A helical minibinder against a Hypericibacter Sel1 repeat protein

The surface that the binder covers spans several helices of a Sel1 repeat family protein from Hypericibacter, and mixes hydrophobic side chains with tyrosines and charged groups. The binder, 66 residues long, meets it with two helices and their connecting loop. All structures and binding effects described here come from computation rather than experiment.

Target sequence: MIGRAARHLPKLALALACAGALAAASPAHAGFDEGMAFYNKGDYFRALSELKPEAEAGNPLAQVQVAGIYQYGLVGAANYAEAIKWYKKAAAVGNADALLGLGVMYNLGQGVPQDKVESVKWLTLAADRLPQGPDRNRVLTALDTMKEQMSDEELARARKLVADWKPGQP

Starting binder sequence: MTEREKRLEKYKEIYKFAEKELKKLKKLLEKNPNDVNLIAGVIRLERLKKLYEEYIEEYEEEEEEE

In silico complex, binder last:
Amino acid sequence: MIGRAARHLPKLALALACAGALAAASPAHAGFDEGMAFYNKGDYFRALSELKPEAEAGNPLAQVQVAGIYQYGLVGAANYAEAIKWYKKAAAVGNADALLGLGVMYNLGQGVPQDKVESVKWLTLAADRLPQGPDRNRVLTALDTMKEQMSDEELARARKLVADWKPGQP
Amino acid sequence: MTEREKRLEKYKEIYKFAEKELKKLKKLLEKNPNDVNLIAGVIRLERLKKLYEEYIEEYEEEEEEE
């Protein structure tokens, strides 16, 4: 039996890294939890089937997961346009994981031209919304490294984009 | 098995998966500490692990109150 899994190891490892903020104490997480269980088993088609209705209903956790499935092509070829759409929806309510996702996509040129200024914008917005701690510090350290390779003009543009960005925008 | 017990078992499966994959990503991050894709992945898995840890703790507190 010859499989295709081995040649996508970095893609698969990164694709397993999805989740975010909390919805408490309610039994109403059944679709999200079911989707995550399928996701963990590698049944990404069923994961998407469970998660997409939750994402459409406005669940930011589901929106980030659906975006990741499209970004990494877990149910076929990568669909960067769909990934960006779903990340933007979750980012509009301030979800830090979605802001991180957009920062990654601009850093890698996925569905958009590679753009350090846009990447720094989205990563800065994400860091601002992460609790103080190791996760925030990792993003801040990566930002410092990226900024060392940027001109003063590029840095000023990134700062302006951060200052001008408001939650809830399309 | 009750619906409550099925839900707790699912939470534990998700937690164990997140913990396992987090260890893999942290090793990759040590080799590429400024890779923003790996950083985002580690952050997402840390938050997933914490979310389901809290769900498990909440269920266990409910049992103790009974």
């Amino acid at each position: 039996m010859i499989g295709r899994a081995a040649r996508h190891l970095p893609k698969l490892a990164l694709a397993l890294a999805c989740a975010g903020a909390l919805a408490a104490a309610s039994p109403a997480h059944a679709g999200f939890d079911e989707g995550m269980a399928f996701y963990n088993k590698g049944d990404y088609f069923r994961a998407l089937s469970e998660l997409k209705p939750e994402a459409e209903a406005g669940n930011p956790l589901a929106q980030v997961q659906v975006a990741g499935i499209y970004q990494y092509g877990l149910v076929g070829a990568a669909n960067y346009a769909e990934a960006i759409k779903w990340y933007k929806k979750a980012a509009a309510v301030g979800n830090a994981d979605a802001l991180l996702g957009l920062g990654v996509m601009y850093n890698l040129g996925q569905g958009v031209p590679q753009d350090k200024v846009e990447s720094v914008k989205w990563l800065t917005l994400a860091a601002d919304r992460l609790p103080q701690g190791p996760d925030r510090n990792r993003v801040l350290t990566a930002l410092d490294t990226m900024k060392e390779q940027m001109s003063d003009e590029e840095l000023a543009r990134a700062r302006k984009l951060v200052a001008d960005w408001k939650p809830g925008q399309p | 098995m009750t619906e409550r017990e099925k839900r707790l078992e699912k939470y534990k499966e998700i937690y164990k998966f997140a913990e396992k994959e987090l260890k893999k990503l942290k090793k990759l991050l040590e080799k590429n500490p400024n890779d923003v894709n790996l950083i985002a992945g580690v952050i997402r898995l840390e938050r997933l692990k914490k979310l389901y840890e809290e769900y498990i703790e909440e269920y266990e507190e409910e049992e103790e109150e009974e």

Each round mutates the best binder so far, called the parent, and is compared with it. Mutations arrive in groups, so their individual contributions can only be inferred.

Round 1, Lys26Met + Ile39Gly, is expected to hurt greatly. In the parent, Lys26 lies near the like-charged target Arg138, and Ile39 rests against target Arg138 and Val139. The mutant has no reliable bound model, but glycine plausibly removes packing and loosens the second helix.

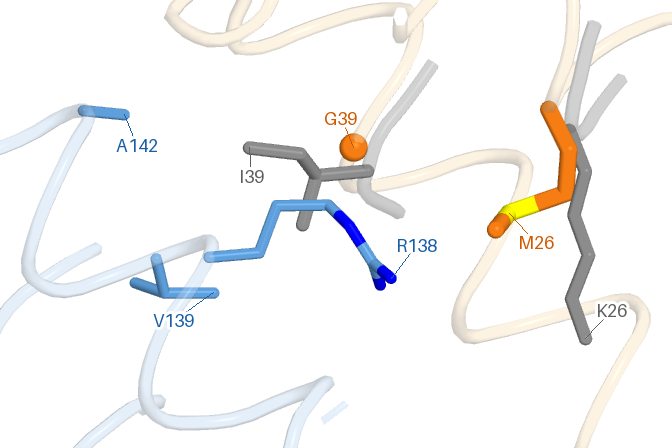
Ile39Gly and Lys26Met with target Arg138, Val139 and Ala142, old side chains in gray, new in orange and target residues in blue. In every panel, a dashed line is a polar contact in that particular model; the description keeps to bonds found in a majority of the models.

Glu21Asp + Tyr55Leu, in round 2, leaves predicted binding about level. The binder shifts, losing contact with target Leu16 and the marginal contacts of its own Tyr55, which suggests that these contribute little. The parent stays.

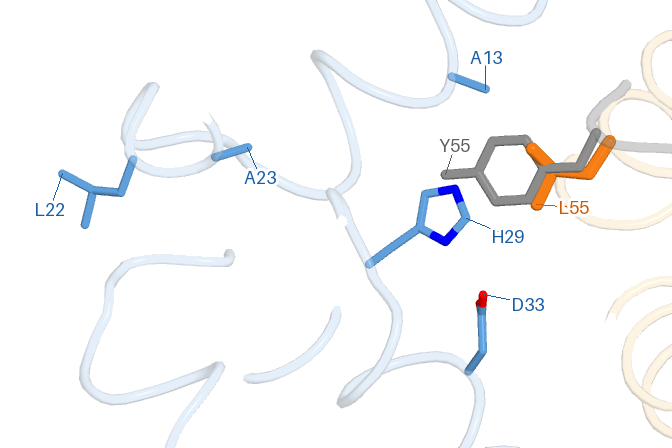
Tyr55Leu with target Ala23, His29 and Asp33.

Round 3 tries Ile39Trp + Tyr52Trp, a large predicted loss. The parent's Tyr52 touches target Phe32 and hydrogen-bonds to target Asp33. The mutant cannot be placed confidently, perhaps because the bulky indoles fit poorly.

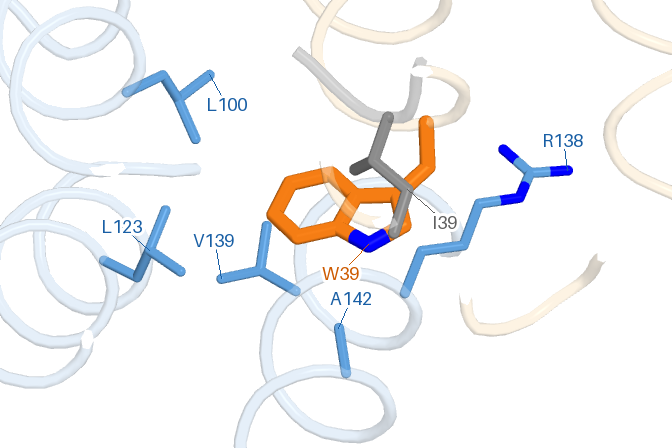
Ile39Trp with target Leu123, Arg138 and Val139.

Arg44Glu + Leu51Ile is expected to hurt in round 4, and its placement is uncertain. Binder Arg44 normally hydrogen-bonds to target Tyr87 and the backbone of target Asp97, whereas Leu51 only grazes the surface. Putting an acid near that aspartate is the likelier problem.

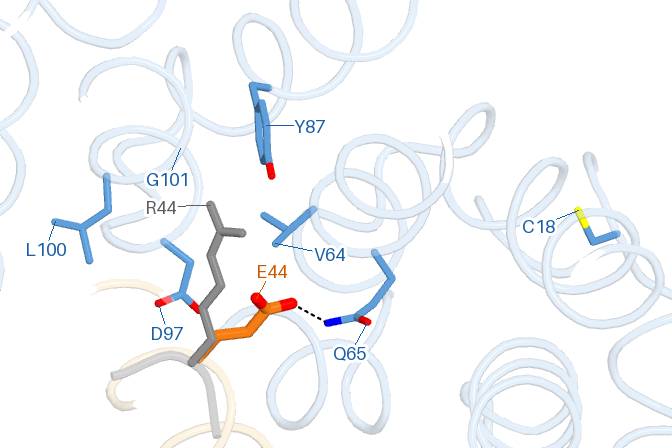
Arg44Glu with target Val64, Tyr87 and Asp97.

In round 5, Ala40Gly + Arg47Lys gives a predicted loss. The parent's Ala40 skims target Leu100 and Val104, and its Arg47 forms a salt bridge with target Asp97. Lysine keeps the charge, so altered geometry or glycine's flexibility may matter, though no dependable model decides this.

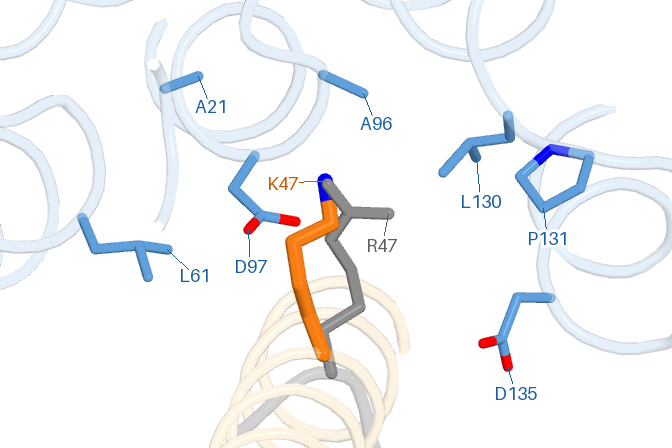
Arg47Lys with target Asp97 and Leu130.

Round 6, Glu21Phe + Arg44Asp, brings a large predicted loss. Binder Glu21 had touched target Leu16, and the new contacts are unresolved. Aspartate, like glutamate, lacks arginine's reach and hydrogen-bond donors, which again casts suspicion on an acid at position 44.

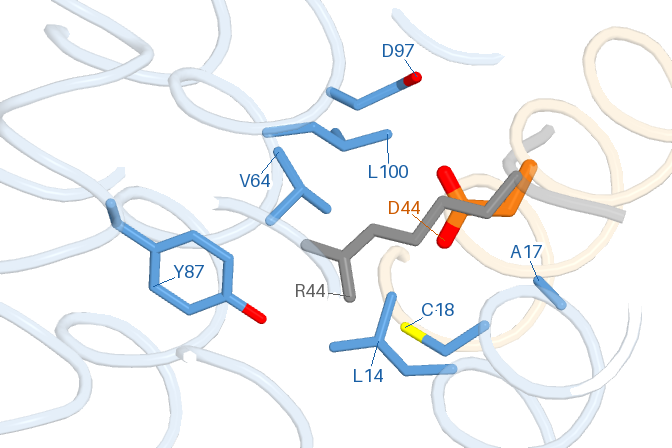
Arg44Asp with target Tyr87 and Asp97.

Val36Ile + Glu46Lys makes little predicted difference in round 7 and is not retained. Ile36 keeps valine's contact with target Leu123, and Lys46 gains a salt bridge to target Asp135. The binder also shifts and its Asn34 releases target Thr145, possibly offsetting that bridge.

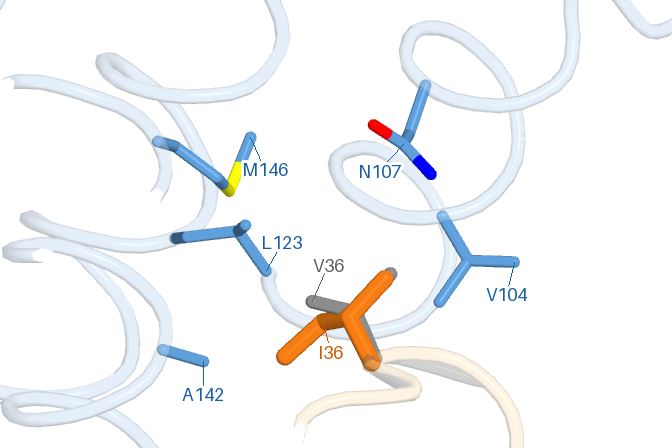
Val36Ile with target Asn107 and Leu123.

Round 8, Ile43Leu + Glu46Tyr, is expected to hurt. The parent's Ile43 sits among target Leu100, Leu130 and Asp135. Different branching or a neighbouring aromatic ring may disturb that fit, but the mutant's position is too uncertain to tell.

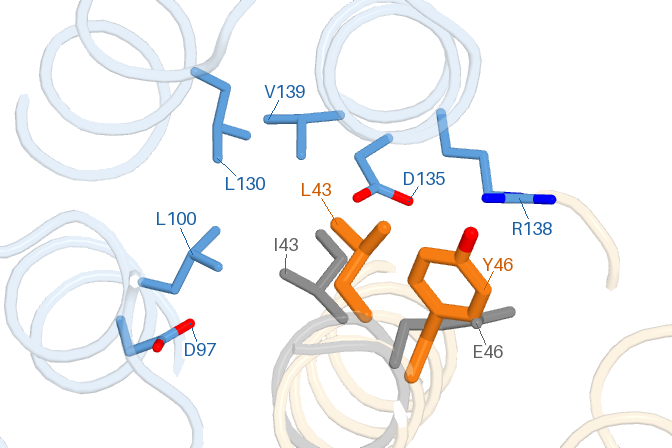
Ile43Leu and Glu46Tyr with target Leu100, Leu130 and Asp135.

Tyr11His + Val36Trp + Asn37Tyr + Ile39Glu produces a large predicted loss in round 9. All the replaced residues touched the target, with Asn37 hydrogen-bonding to target Tyr72. No trustworthy complex emerges, and crowding at the start of the second helix is one possible cause.

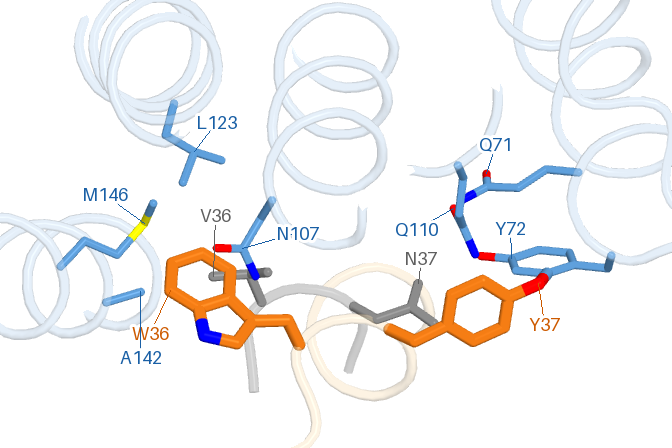
Asn37Tyr and Val36Trp with target Tyr72, Asn107 and Leu123.

Round 10, Lys10Met + Glu46Lys, is expected to help. Met10 gives up lysine's salt bridge to target Glu34 but still lies against target Asp33 and Ala37. Lys46 again pairs with target Asp135, binder Tyr11 gains a hydrogen bond to target Asp33, and binder Lys26 no longer approaches target Arg138. Since Lys46 brought no net gain in round 7, methionine or the combination may be responsible. This design becomes the parent.

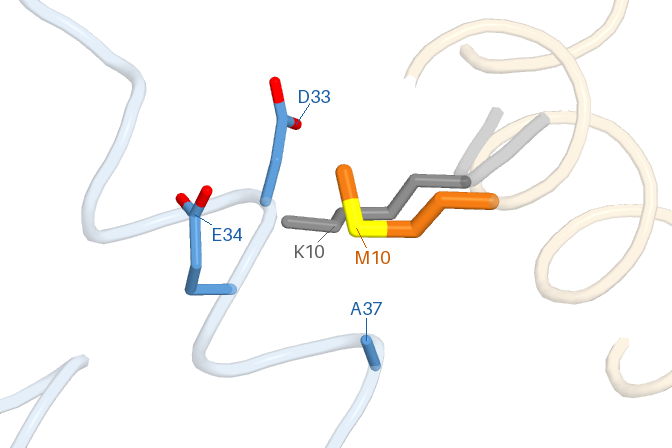
Lys10Met with target Asp33, Glu34 and Ala37.

In round 11, Tyr11His + Lys26Glu yields a predicted gain, and both are carried forward. His11 preserves the hydrogen bond to target Asp33, while position 26 has no stable partner before or after. The contacts do not explain the improvement.

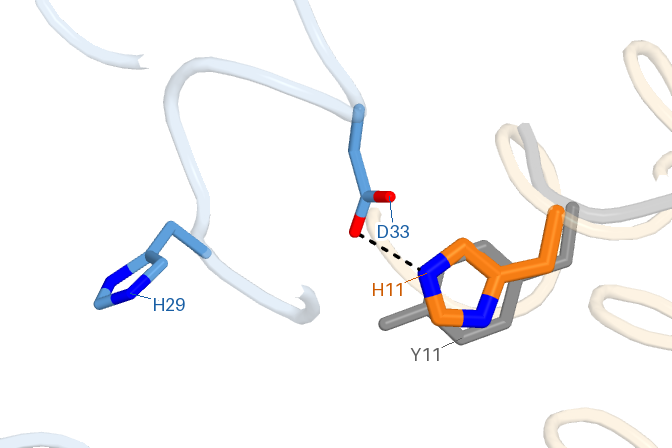
Tyr11His with target His29 and Asp33.

Asn34Thr + Asn37Glu + Arg47Thr + Tyr52Phe is expected to help in round 12 and becomes the parent. Thr34 settles on target Ala142, and Glu37 keeps the hydrogen bond to target Tyr72 while adding packing against it. Thr47 replaces the salt bridge to target Asp97 with a hydrogen bond. Phe52 gives up its bond to target Asp33 and lies against target Phe32 and Met36. Closer packing may outweigh the lost polar interactions.

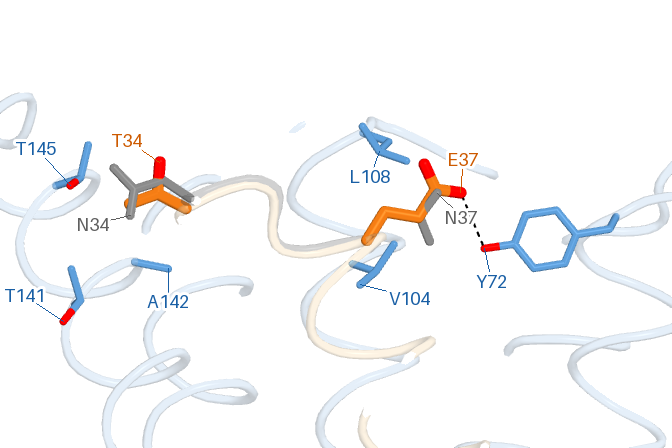
Asn37Glu and Asn34Thr with target Tyr72, Val104 and Ala142.

Round 13, Glu3Gln + Leu29Ile + Glu37Asp + Ile43Trp, is a predicted loss. Gln3 reaches target Ala24 and Ile29 stays on target Arg138, while the shorter Asp37 still hydrogen-bonds to target Tyr72 but loses its packing there. Trp43 spreads onto target Asp97 and Pro131, yet the binder moves, suggesting that the ring is too large.

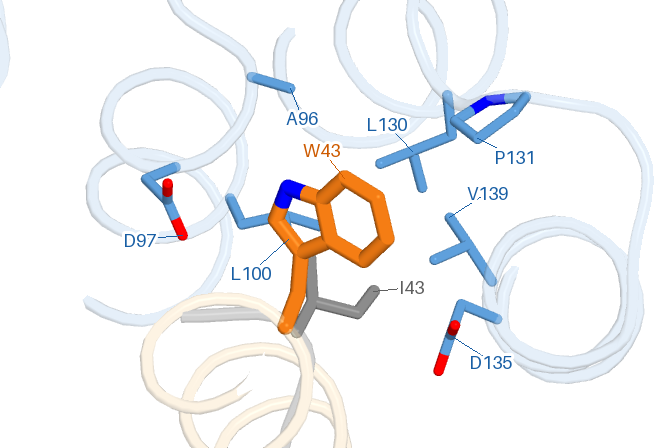
Ile43Trp with target Asp97, Leu100, Leu130 and Pro131.

Met10His + His11Arg + Val42Trp + Phe52Arg, in round 14, is expected to hurt severely. Both arginines form salt bridges with target Asp33, His10 adds contact with target Glu34, and Trp42 hydrogen-bonds to target Asp135. However, position 52 leaves target Met36, and binder Ile14, Leu29 and Arg44 lose packing as the binder shifts. The new interactions apparently fail to compensate.

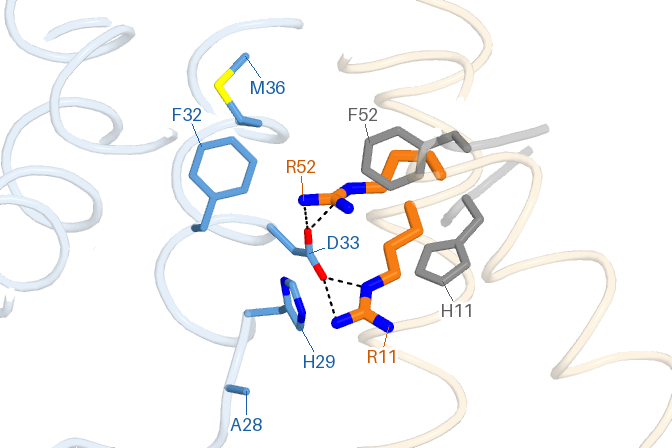
Phe52Arg and His11Arg with target Phe32, Asp33 and Met36.

Round 15 introduces Leu28Lys + Gly41Met + Leu51Tyr + Tyr55Gln, a predicted gain that becomes the parent. Met41 reaches target Tyr72, which glycine did not. Tyr51 turns a glancing contact into packing against target Phe32 and Leu61 and hydrogen-bonds to target Asp33. The binder resettles, bringing its Leu48 onto target Gln65. Lys28 and Gln55 have no lasting partners, so filling space at 41 and 51 is the likelier explanation.

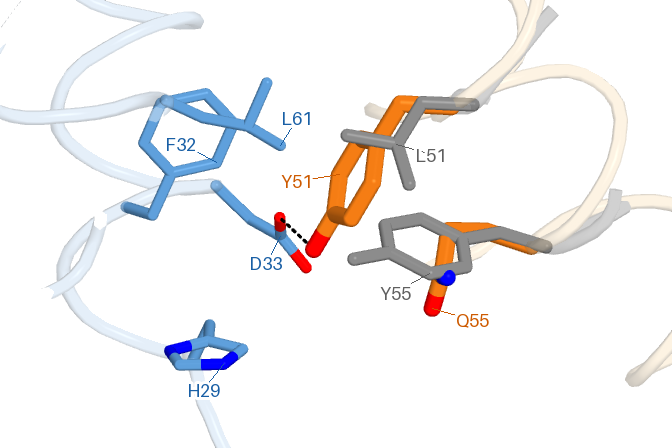
Leu51Tyr and Tyr55Gln with target Phe32, Asp33 and Leu61.

With Met10Glu + His11Phe + Ile39Lys + Lys46Pro, round 16 shows a large predicted loss. The complex is poorly defined, but chemistry suggests several causes. Glu10 would face the acidic target Asp33 and Lys39 the basic target Arg138. Phe11 cannot keep histidine's hydrogen bond, and Pro46 removes a salt bridge and may kink the helix.

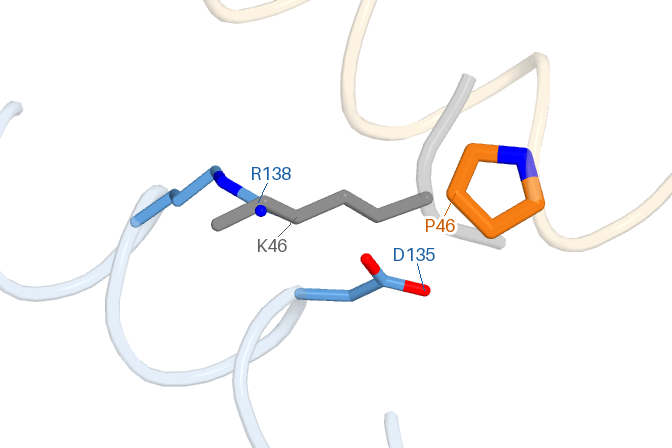
Lys46Pro with target Asp135 and Arg138.

Round 17, Met10His + Phe17His + Ile39Trp + Glu62Val, is expected to hurt greatly. His10 loses target Asp33, His17 keeps target Asn40, and Val62 stays unengaged. Trp39 touches more of the target than isoleucine did, but the binder shifts, its Thr34 and Val36 lose contacts, and its Arg44 loses a backbone hydrogen bond with target Asp97. As in round 3, tryptophan may act as a wedge.

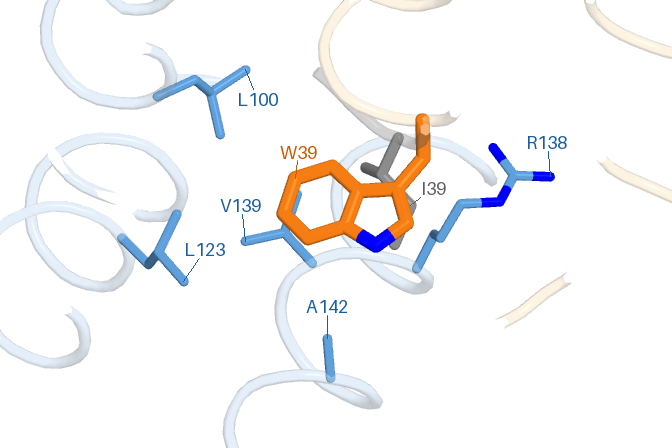
Ile39Trp with target Leu123, Arg138, Val139 and Ala142.

Arg7Met + His11Glu + Thr34Leu + Met41Gln leaves predicted binding essentially unchanged in round 18, so the parent stays. Met7 gains packing on target Ala30 and Asp33, Leu34 moves to target Thr141 and Thr145, and Gln41 hydrogen-bonds to target Tyr72. These may be offset at target Asp33, which now faces the like-charged Glu11 and loses binder Tyr51.

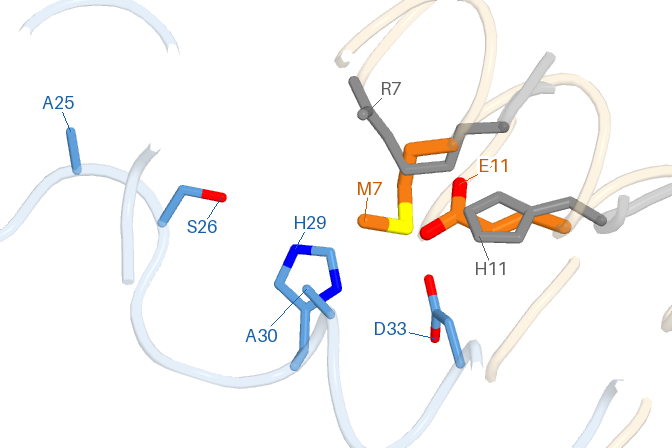
Arg7Met and His11Glu with target Ala30 and Asp33.

The best design is therefore that of round 15, a large predicted gain over the start, which accumulates the mutations of rounds 10, 11, 12 and 15.

Final binder sequence: MTEREKRLEMHKEIYKFAEKELKKLEKKLEKNPTDVELIAMVIRLKTLKKYFEEQIEEYEEEEEEE

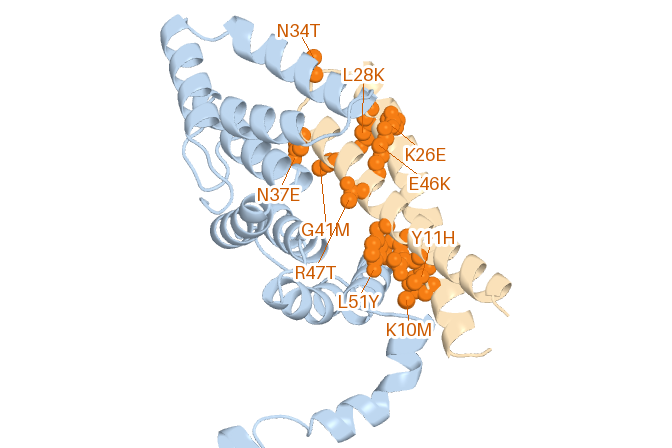
The final complex, with the target pale blue, the binder pale orange and side chains that differ from the start as orange spheres.

The predictions favor a binder whose second helix carries most of the interface. It keeps Ile39 against target Arg138, Ile43 against target Leu100 and Leu130, and Arg44 bonded to target Tyr87 and Asp97. Around these, Glu37 and Met41 engage target Tyr72, Lys46 pairs with target Asp135, and the small polar Thr47 suffices at target Asp97. Aromatic residues at 51 and 52 cover the patch around target Phe32, while the first helix offers nonpolar Met10 and hydrogen-bonding His11 to target Asp33.

With the caution that no mutation is tested alone, the predictions disfavor acids at binder position 44, replacing either isoleucine, and introducing glycine or proline into the second helix. They favor filling vacant space while preserving existing packing, since extra contacts from tryptophans or new salt bridges can accompany a predicted loss when the binder is displaced.